The target is a dynein light chain from a flowering plant (Mesangiospermae).

Target sequence: MEEKDRRLARRPPLRRTRSASAPAPAIDELHLAAIAAGLNIRPRSADMAPAMQEKAFRFARRIVDSAGDRRPSPTQIALALKKEFDSSYGLAWHCVVGKSFGSFLTHSPGGFVYFSLDGLSLLLFKTEVRPVAAK

Starting nanobody binder, numbered sequentially: QVQLQESGGGLVQPGGSLRLSCAASGFTLSRYSMRWYRQAPGEEREFVAFIFDNDALINYADSVKGRFTISRDNGKNTLYLQMNSLKPEDTAVYFCVANHDTQPASWGQGTQVTVSS

Co-folded model of the target and the binder:
Amino acid sequence: MEEKDRRLARRPPLRRTRSASAPAPAIDELHLAAIAAGLNIRPRSADMAPAMQEKAFRFARRIVDSAGDRRPSPTQIALALKKEFDSSYGLAWHCVVGKSFGSFLTHSPGGFVYFSLDGLSLLLFKTEVRPVAAK
Amino acid sequence: QVQLQESGGGLVQPGGSLRLSCAASGFTLSRYSMRWYRQAPGEEREFVAFIFDNDALINYADSVKGRFTISRDNGKNTLYLQMNSLKPEDTAVYFCVANHDTQPASWGQGTQVTVSS
């Protein structure tokens, strides 16, 4: 069984909701830092649970690497990542991808991550959605 | 155990159309990036089309771009290749392929497409 798939993708879910003595999140943060390093991703800023950040990093890497010889455009990366987060965590996520941009925004609590991947900056964030008037 | 079964191949005149299907069993199709490859006799397998896990990224080989459309129906767990404006050069055995980053690629058995006058 020659499985190179010893990645950390499926470690047991962190189910603890109680505050432990600090720093219980530090193990998840060390794990997240190791994952980012292994994916050649540079975390920049976040207000997001470590497990959600891990998903963003792994999925972004998968978007870029899955295309083979055809690199996806910044817009394609943004769409794929936004779509995954909408599906996994509910509306409404937004994603901006580019080599260089300025930004300032307001986001839902826990719904913000900013990171670099292969010379691109990725900004993924959530806002509250109110239903449009129903028919 | 991942299994893929292609269907919908056959004989068609130049300029005609065919729709290939690839039924998946043993896994949920939407968790995989999917590809179509083709192989003409005596040639290497050639990339045809790609669709990413959530359909947000689709790529085609230059030789089929604008004529072929990859899609899937997650409710039927089935991948499709709509082939329009077929040319004799499209004659090949067509394979669907499923990739997951944690497992080796899974290949179907193939379906023959023949484009001839």

Structures and binding changes alike are computed predictions, not laboratory measurements.

Q: The binder's Arg35, in CDR1, hydrogen-bonds to the backbone of target Ser66. How would binding shift if the starting design, our first template, took on Arg35 to Trp?

A: It is predicted to weaken greatly, so the template stays. No reliable binding arrangement emerges. A rigid indole probably cannot reach the backbone as the long, flexible arginine does.

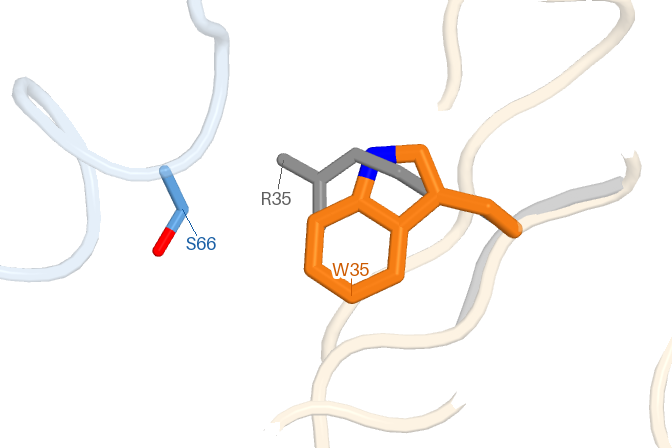
Arg35 to Trp near target Ser66, overlaid on the template's pose, with the old side chain gray, the new one orange and the target blue. Dashes in these pictures mark polar contacts in a single prediction; some don't hold up in repeat predictions, and the text doesn't count them.

Q: In the binder's CDR2, Phe52 lies against target Phe59, Arg62, Ile63, Ser66 and Ala80, Asp53 forms a salt bridge with target Arg62, and Leu57 touches target Pro72 and Gln76. Is a variant with Phe52 to Tyr, Asp53 to Glu and Leu57 to Phe at least as good as the template?

A: No, its predicted binding falls far short. Its placement is uncertain. An added hydroxyl or a bulkier ring may crowd the interface, but the effects cannot be separated.

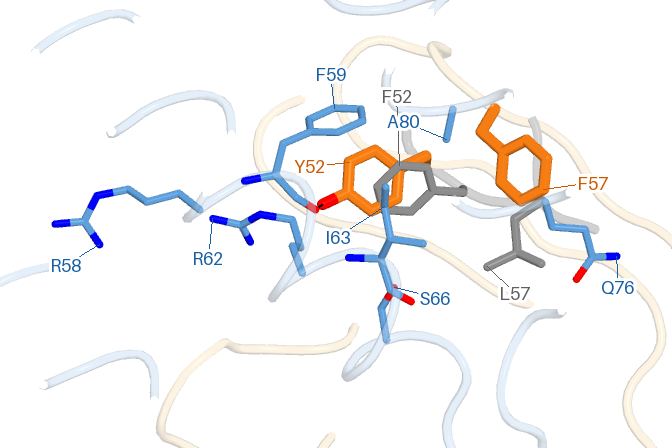
Phe52 to Tyr and Leu57 to Phe, with target Phe59, Ile63, Gln76 and Ala80.

Q: Binder Phe50 rests on target Ser66 and Ala67, while binder Asn54 touches target Phe59 and Lys83 and hydrogen-bonds to the Ala80 backbone. Where does Phe50 to His with Asn54 to Ala land relative to the template?

A: Far below it in predicted binding. The new contacts cannot be trusted. Alanine cannot make asparagine's side-chain hydrogen bond, a plausible cost, though the more polar histidine may contribute.

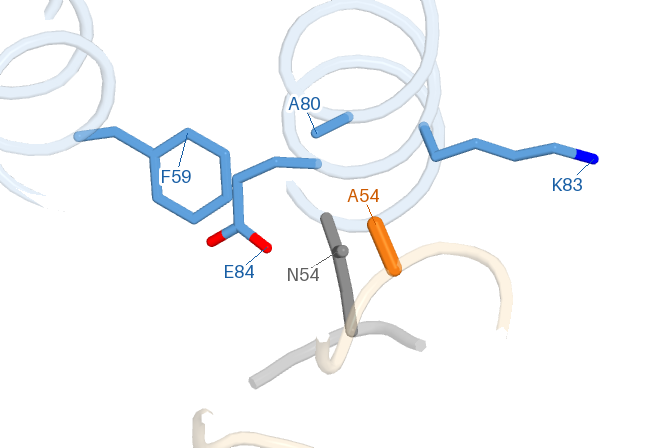
Asn54 to Ala, with target Phe59, Ala80, Lys83 and Glu84.

Q: Binder Asp53 lies against target Arg62 and pairs with its charge. Does Asp53 to Trp weaken binding?

A: Yes, the predicted loss is large. No dependable complex is found. Tryptophan removes the negative charge and adds considerable bulk, and either could be responsible.

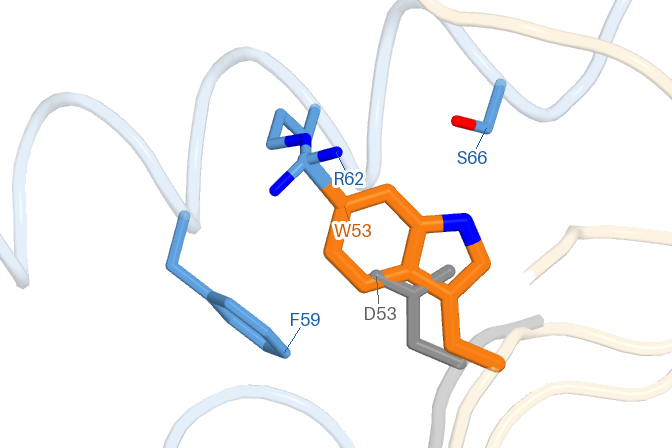
Asp53 to Trp, with target Phe59, Arg62 and Ser66.

Q: Binder Asn54 hydrogen-bonds to the backbone of target Ala80 and, through its own backbone, to target Lys83. Is Asn54 to Ser worth pursuing?

A: No, it is expected to bind much worse. Its position on the target is unresolved. Serine is also polar but may be too short to bridge the gap that the amide spans.

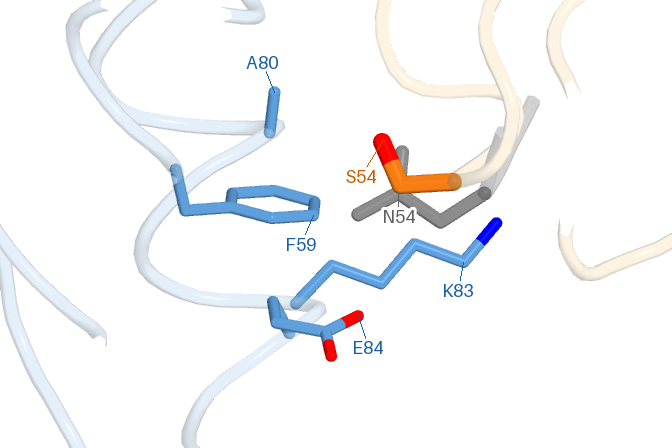
Asn54 to Ser overlaid on the template's pose, with target Phe59, Ala80 and Lys83.

Q: Binder Phe50 covers target Ser66 and Ala67, binder Phe52 sits among target Phe59, Ile63 and Ala80, and CDR3's Asp101 grazes target Arg62. Should Phe50 to Tyr, Phe52 to Ser and Asp101 to Gly together be considered a gain-of-binding variant?

A: No, it loses much of its predicted binding. No convincing arrangement remains. Removing the ring at 52 from its largely nonpolar surroundings is a likely cause, although this variant does not isolate it.

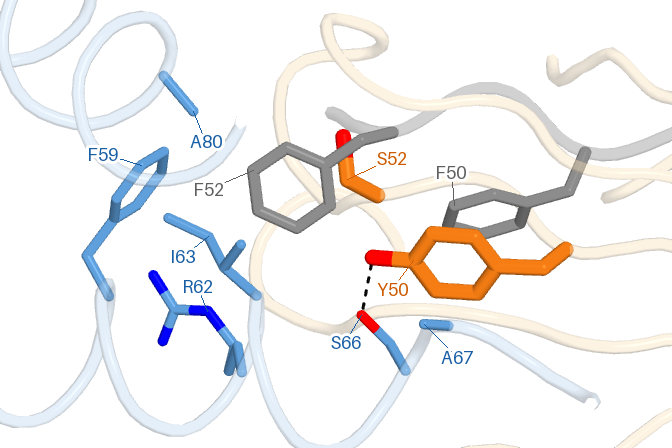
Phe50 to Tyr and Phe52 to Ser, with target Phe59, Ile63, Ser66 and Ala67.

Q: Binder Phe50 and Phe52 both lean on the target helix carrying Ser66, and binder His100 just brushes target Arg62. How would binding shift with Phe50 to Tyr, Phe52 to Leu and His100 to Phe?

A: It is predicted to weaken sharply. The binder cannot be placed reliably. Leucine, though hydrophobic, may poorly replace a flat ring, but the other substitutions could share the blame.

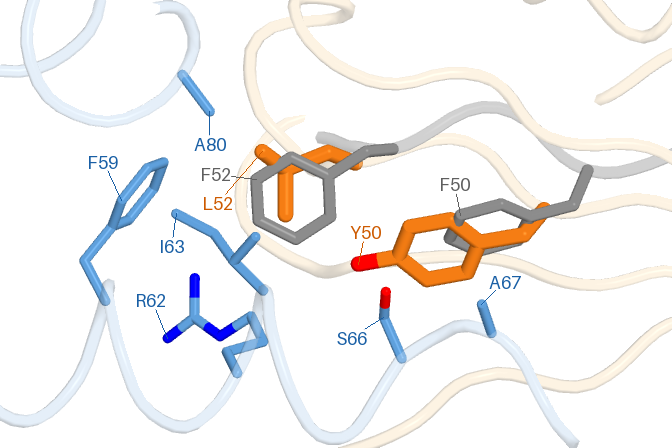
Phe52 to Leu and Phe50 to Tyr, with target Phe59, Ile63, Ser66 and Ala67.

Q: Binder Phe50 contacts target Ser66 and Ala67, and the backbone of binder Asn99 hydrogen-bonds to target Arg62. Does Phe50 to Leu with Asn99 to Tyr at least match the template?

A: No, it falls short in the prediction. Leu50 only skims those two residues, and Tyr99 makes no lasting contact. Some contacts appear elsewhere, but binder Phe52 loses its packing against target Ala80, as does binder Asn54 against target Lys83. The central CDR2 fit may have loosened.

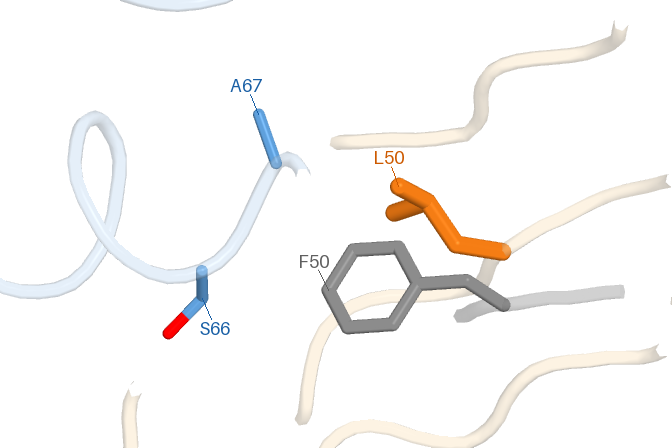
Phe50 to Leu, with target Ser66 and Ala67.

Q: Binder Phe52 touches target Phe59, Arg62, Ile63, Ser66 and Ala80. Where does Phe52 to Ser alone land relative to the template?

A: Its computed binding is far below. No trustworthy pose remains. This substitution is damaging by itself, probably because a small polar side chain leaves the hydrophobic patch unfilled.

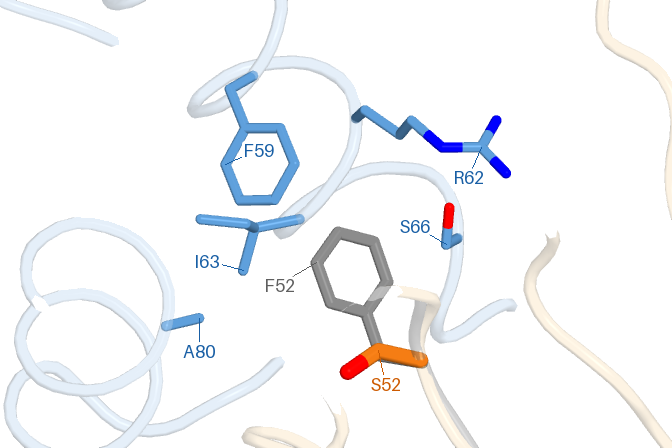
Phe52 to Ser overlaid on the template's pose, with target Phe59, Ile63 and Ala80.

Q: The ring of binder Phe50 lies over target Ser66 and Ala67. Does Phe50 to Tyr alone weaken binding?

A: No, predicted binding is about the same, and the template keeps Phe50. Tyrosine preserves the packing and hydrogen-bonds to the side chain and backbone of Ser66, while binder Phe52 loses its contact there. These changes may offset each other.

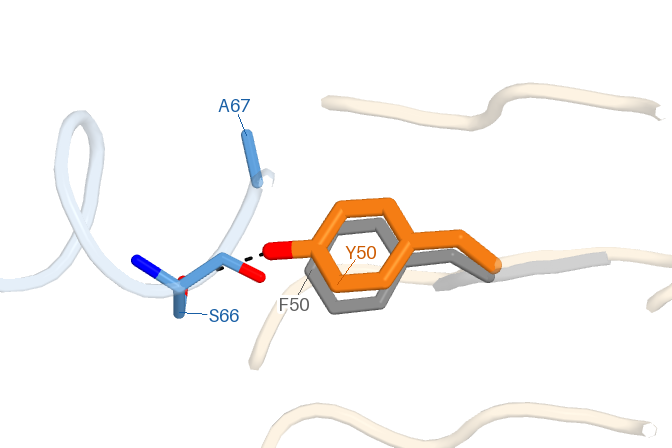
Phe50 to Tyr, with target Ser66 and Ala67.

Q: Binder Leu57 sits against target Pro72 and Gln76. Is Leu57 to Ile worth pursuing?

A: Yes, it is predicted to bind better and becomes the template. Ile57 keeps Gln76 and trades Pro72, in a loop, for target Ala80. Branching closer to the backbone may fit this helical surface more snugly.

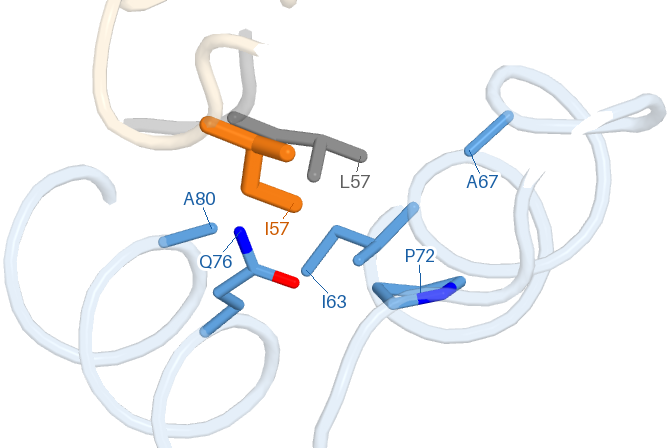
Leu57 to Ile, with target Pro72, Gln76 and Ala80.

Q: Binder Ser33, in CDR1, lightly touches target Arg62 and Ser66, and binder Asp53 forms a salt bridge with Arg62. Should Ser33 to Asn with Asp53 to Glu count as a gain-of-binding variant?

A: Yes, it gains predicted binding, and both substitutions enter the template. Glu53 keeps the salt bridge and also reaches target Phe59, while Asn33 grazes Ser66. Elsewhere, binder Asn59 hydrogen-bonds to target Gln76 and binder Asp62 pairs with target Arg70, though CDR3 loses bonds to Arg62. The longer acid may help, but neither substitution is tested alone.

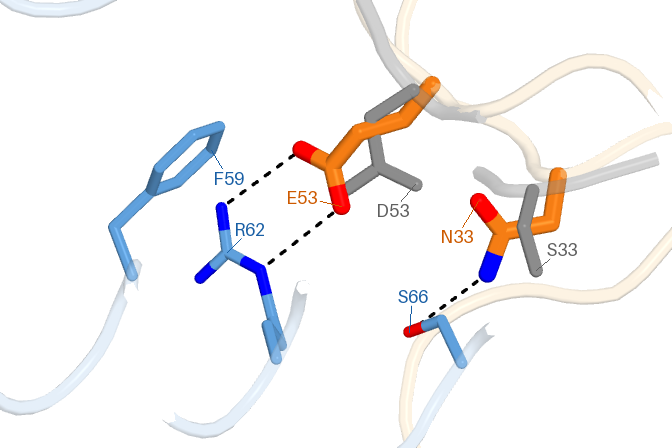
Asp53 to Glu and Ser33 to Asn, with target Phe59, Arg62 and Ser66.

Q: Binder Arg35 still hydrogen-bonds to the backbone of target Ser66. How would binding shift with Arg35 to Leu?

A: A steep drop is predicted, so Arg35 stays. Leu35 has no stable contact, and the links from binder Arg31 to target Glu84 and binder Asn59 to target Gln76 disappear. As with tryptophan, the likely problem is losing a long hydrogen-bond donor.

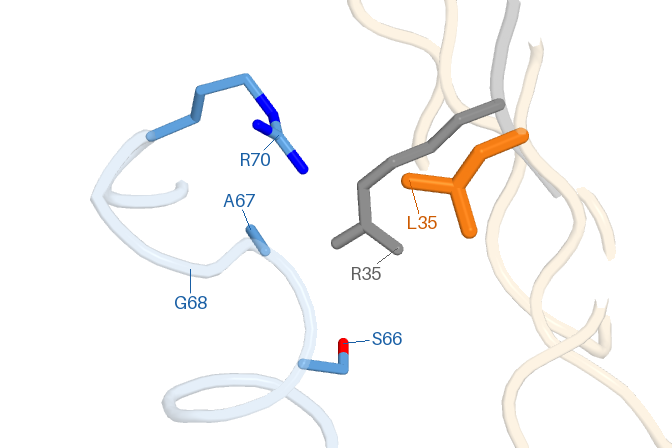
Arg35 to Leu, with target Ser66, Ala67, Gly68 and Arg70.

Q: Binder Phe52 fills the patch around target Phe59, Ile63 and Ala80, while binder Asp55 only brushes target Lys83. Is Phe52 to Thr with Asp55 to Thr at least as good as the template?

A: No, its modelled binding is far poorer. Its contacts are too uncertain to read. Given the result with serine, losing the ring at 52 probably suffices, leaving the effect at 55 unknown.

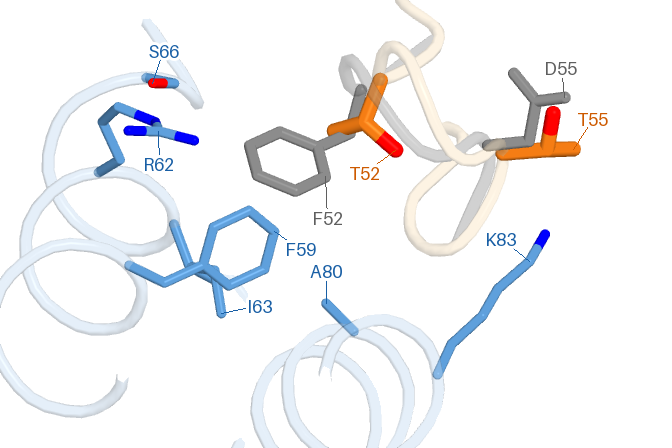
Phe52 to Thr and Asp55 to Thr overlaid on the template's pose, with target Phe59, Ile63, Ala80 and Lys83.

Q: In the binder's CDR3, Asn99 and Thr102 now make no consistent contact, and Asp101 scarcely reaches target Arg62. Where does a variant with Asn99 to Lys, Asp101 to Tyr and Thr102 to Gly land?

A: Above the template in predicted binding, so all three are carried forward. Tyr101 lies against Arg62 and hydrogen-bonds to target Asp65, while binder Phe52 gives up its Arg62 contact. Lys99 and Gly102 find no steady partner. Tyrosine's ring and hydroxyl are the likeliest explanation, though the other substitutions may reshape the loop.

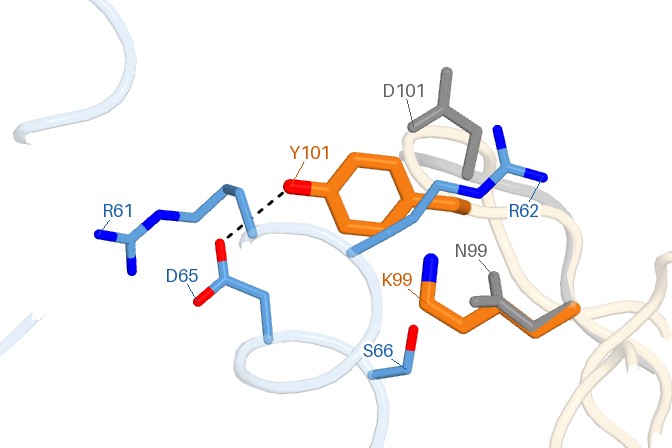
Asp101 to Tyr and Asn99 to Lys, with target Arg61, Arg62, Asp65 and Ser66.

Q: Binder Glu53 forms a salt bridge with target Arg62, and binder Asp55 skims target Lys83. Does Glu53 to Arg with Asp55 to Gly weaken binding?

A: Yes, severely in the prediction, and the template stands. No credible complex emerges. Arg53 would probably repel Arg62, while glycine removes another acid and may loosen the loop.

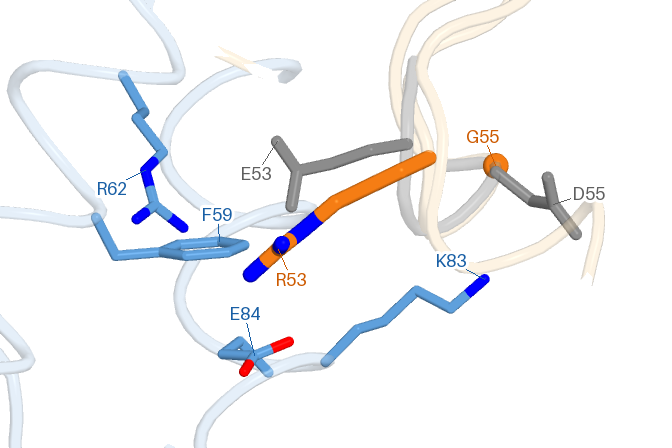
Glu53 to Arg and Asp55 to Gly, with target Phe59, Arg62, Lys83 and Glu84.

The best design carries Ser33 to Asn, Asp53 to Glu, Leu57 to Ile, Asn99 to Lys, Asp101 to Tyr and Thr102 to Gly. It is predicted to bind far better than the start, with a confidently modelled interface.

Final sequence: QVQLQESGGGLVQPGGSLRLSCAASGFTLSRYNMRWYRQAPGEEREFVAFIFENDAIINYADSVKGRFTISRDNGKNTLYLQMNSLKPEDTAVYFCVAKHYGQPASWGQGTQVTVSS

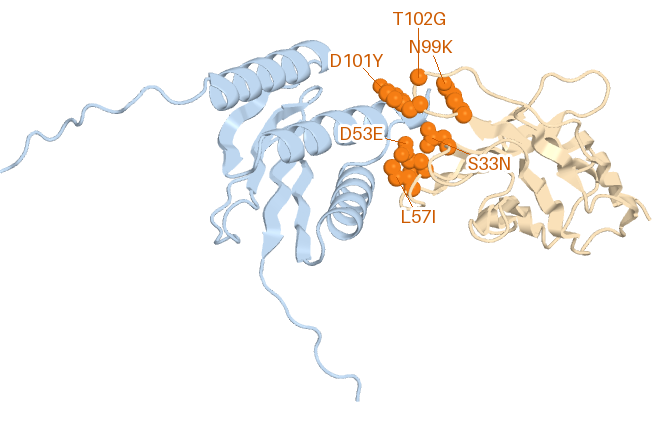
The final complex, with the target pale blue, the binder pale orange and the substituted side chains as orange spheres.

The predictions favor an interface centered on the binder's CDR2. They favor phenylalanine at 52 against target Phe59, Ile63 and Ala80, an acid at 53 for target Arg62, asparagine at 54 for the Ala80 backbone, and isoleucine at 57 against target Gln76 and Ala80. Around this core, binder Arg35 and Asn33 hydrogen-bond to target Ser66 in the final model, and binder Tyr101 engages target Arg62 and Asp65. Binder position 50 accepts phenylalanine or tyrosine.

On the binder, the predictions argue against small polar residues at 52, removing the negative charge at 53, shortening Asn54, and replacing Arg35 with a hydrophobic side chain.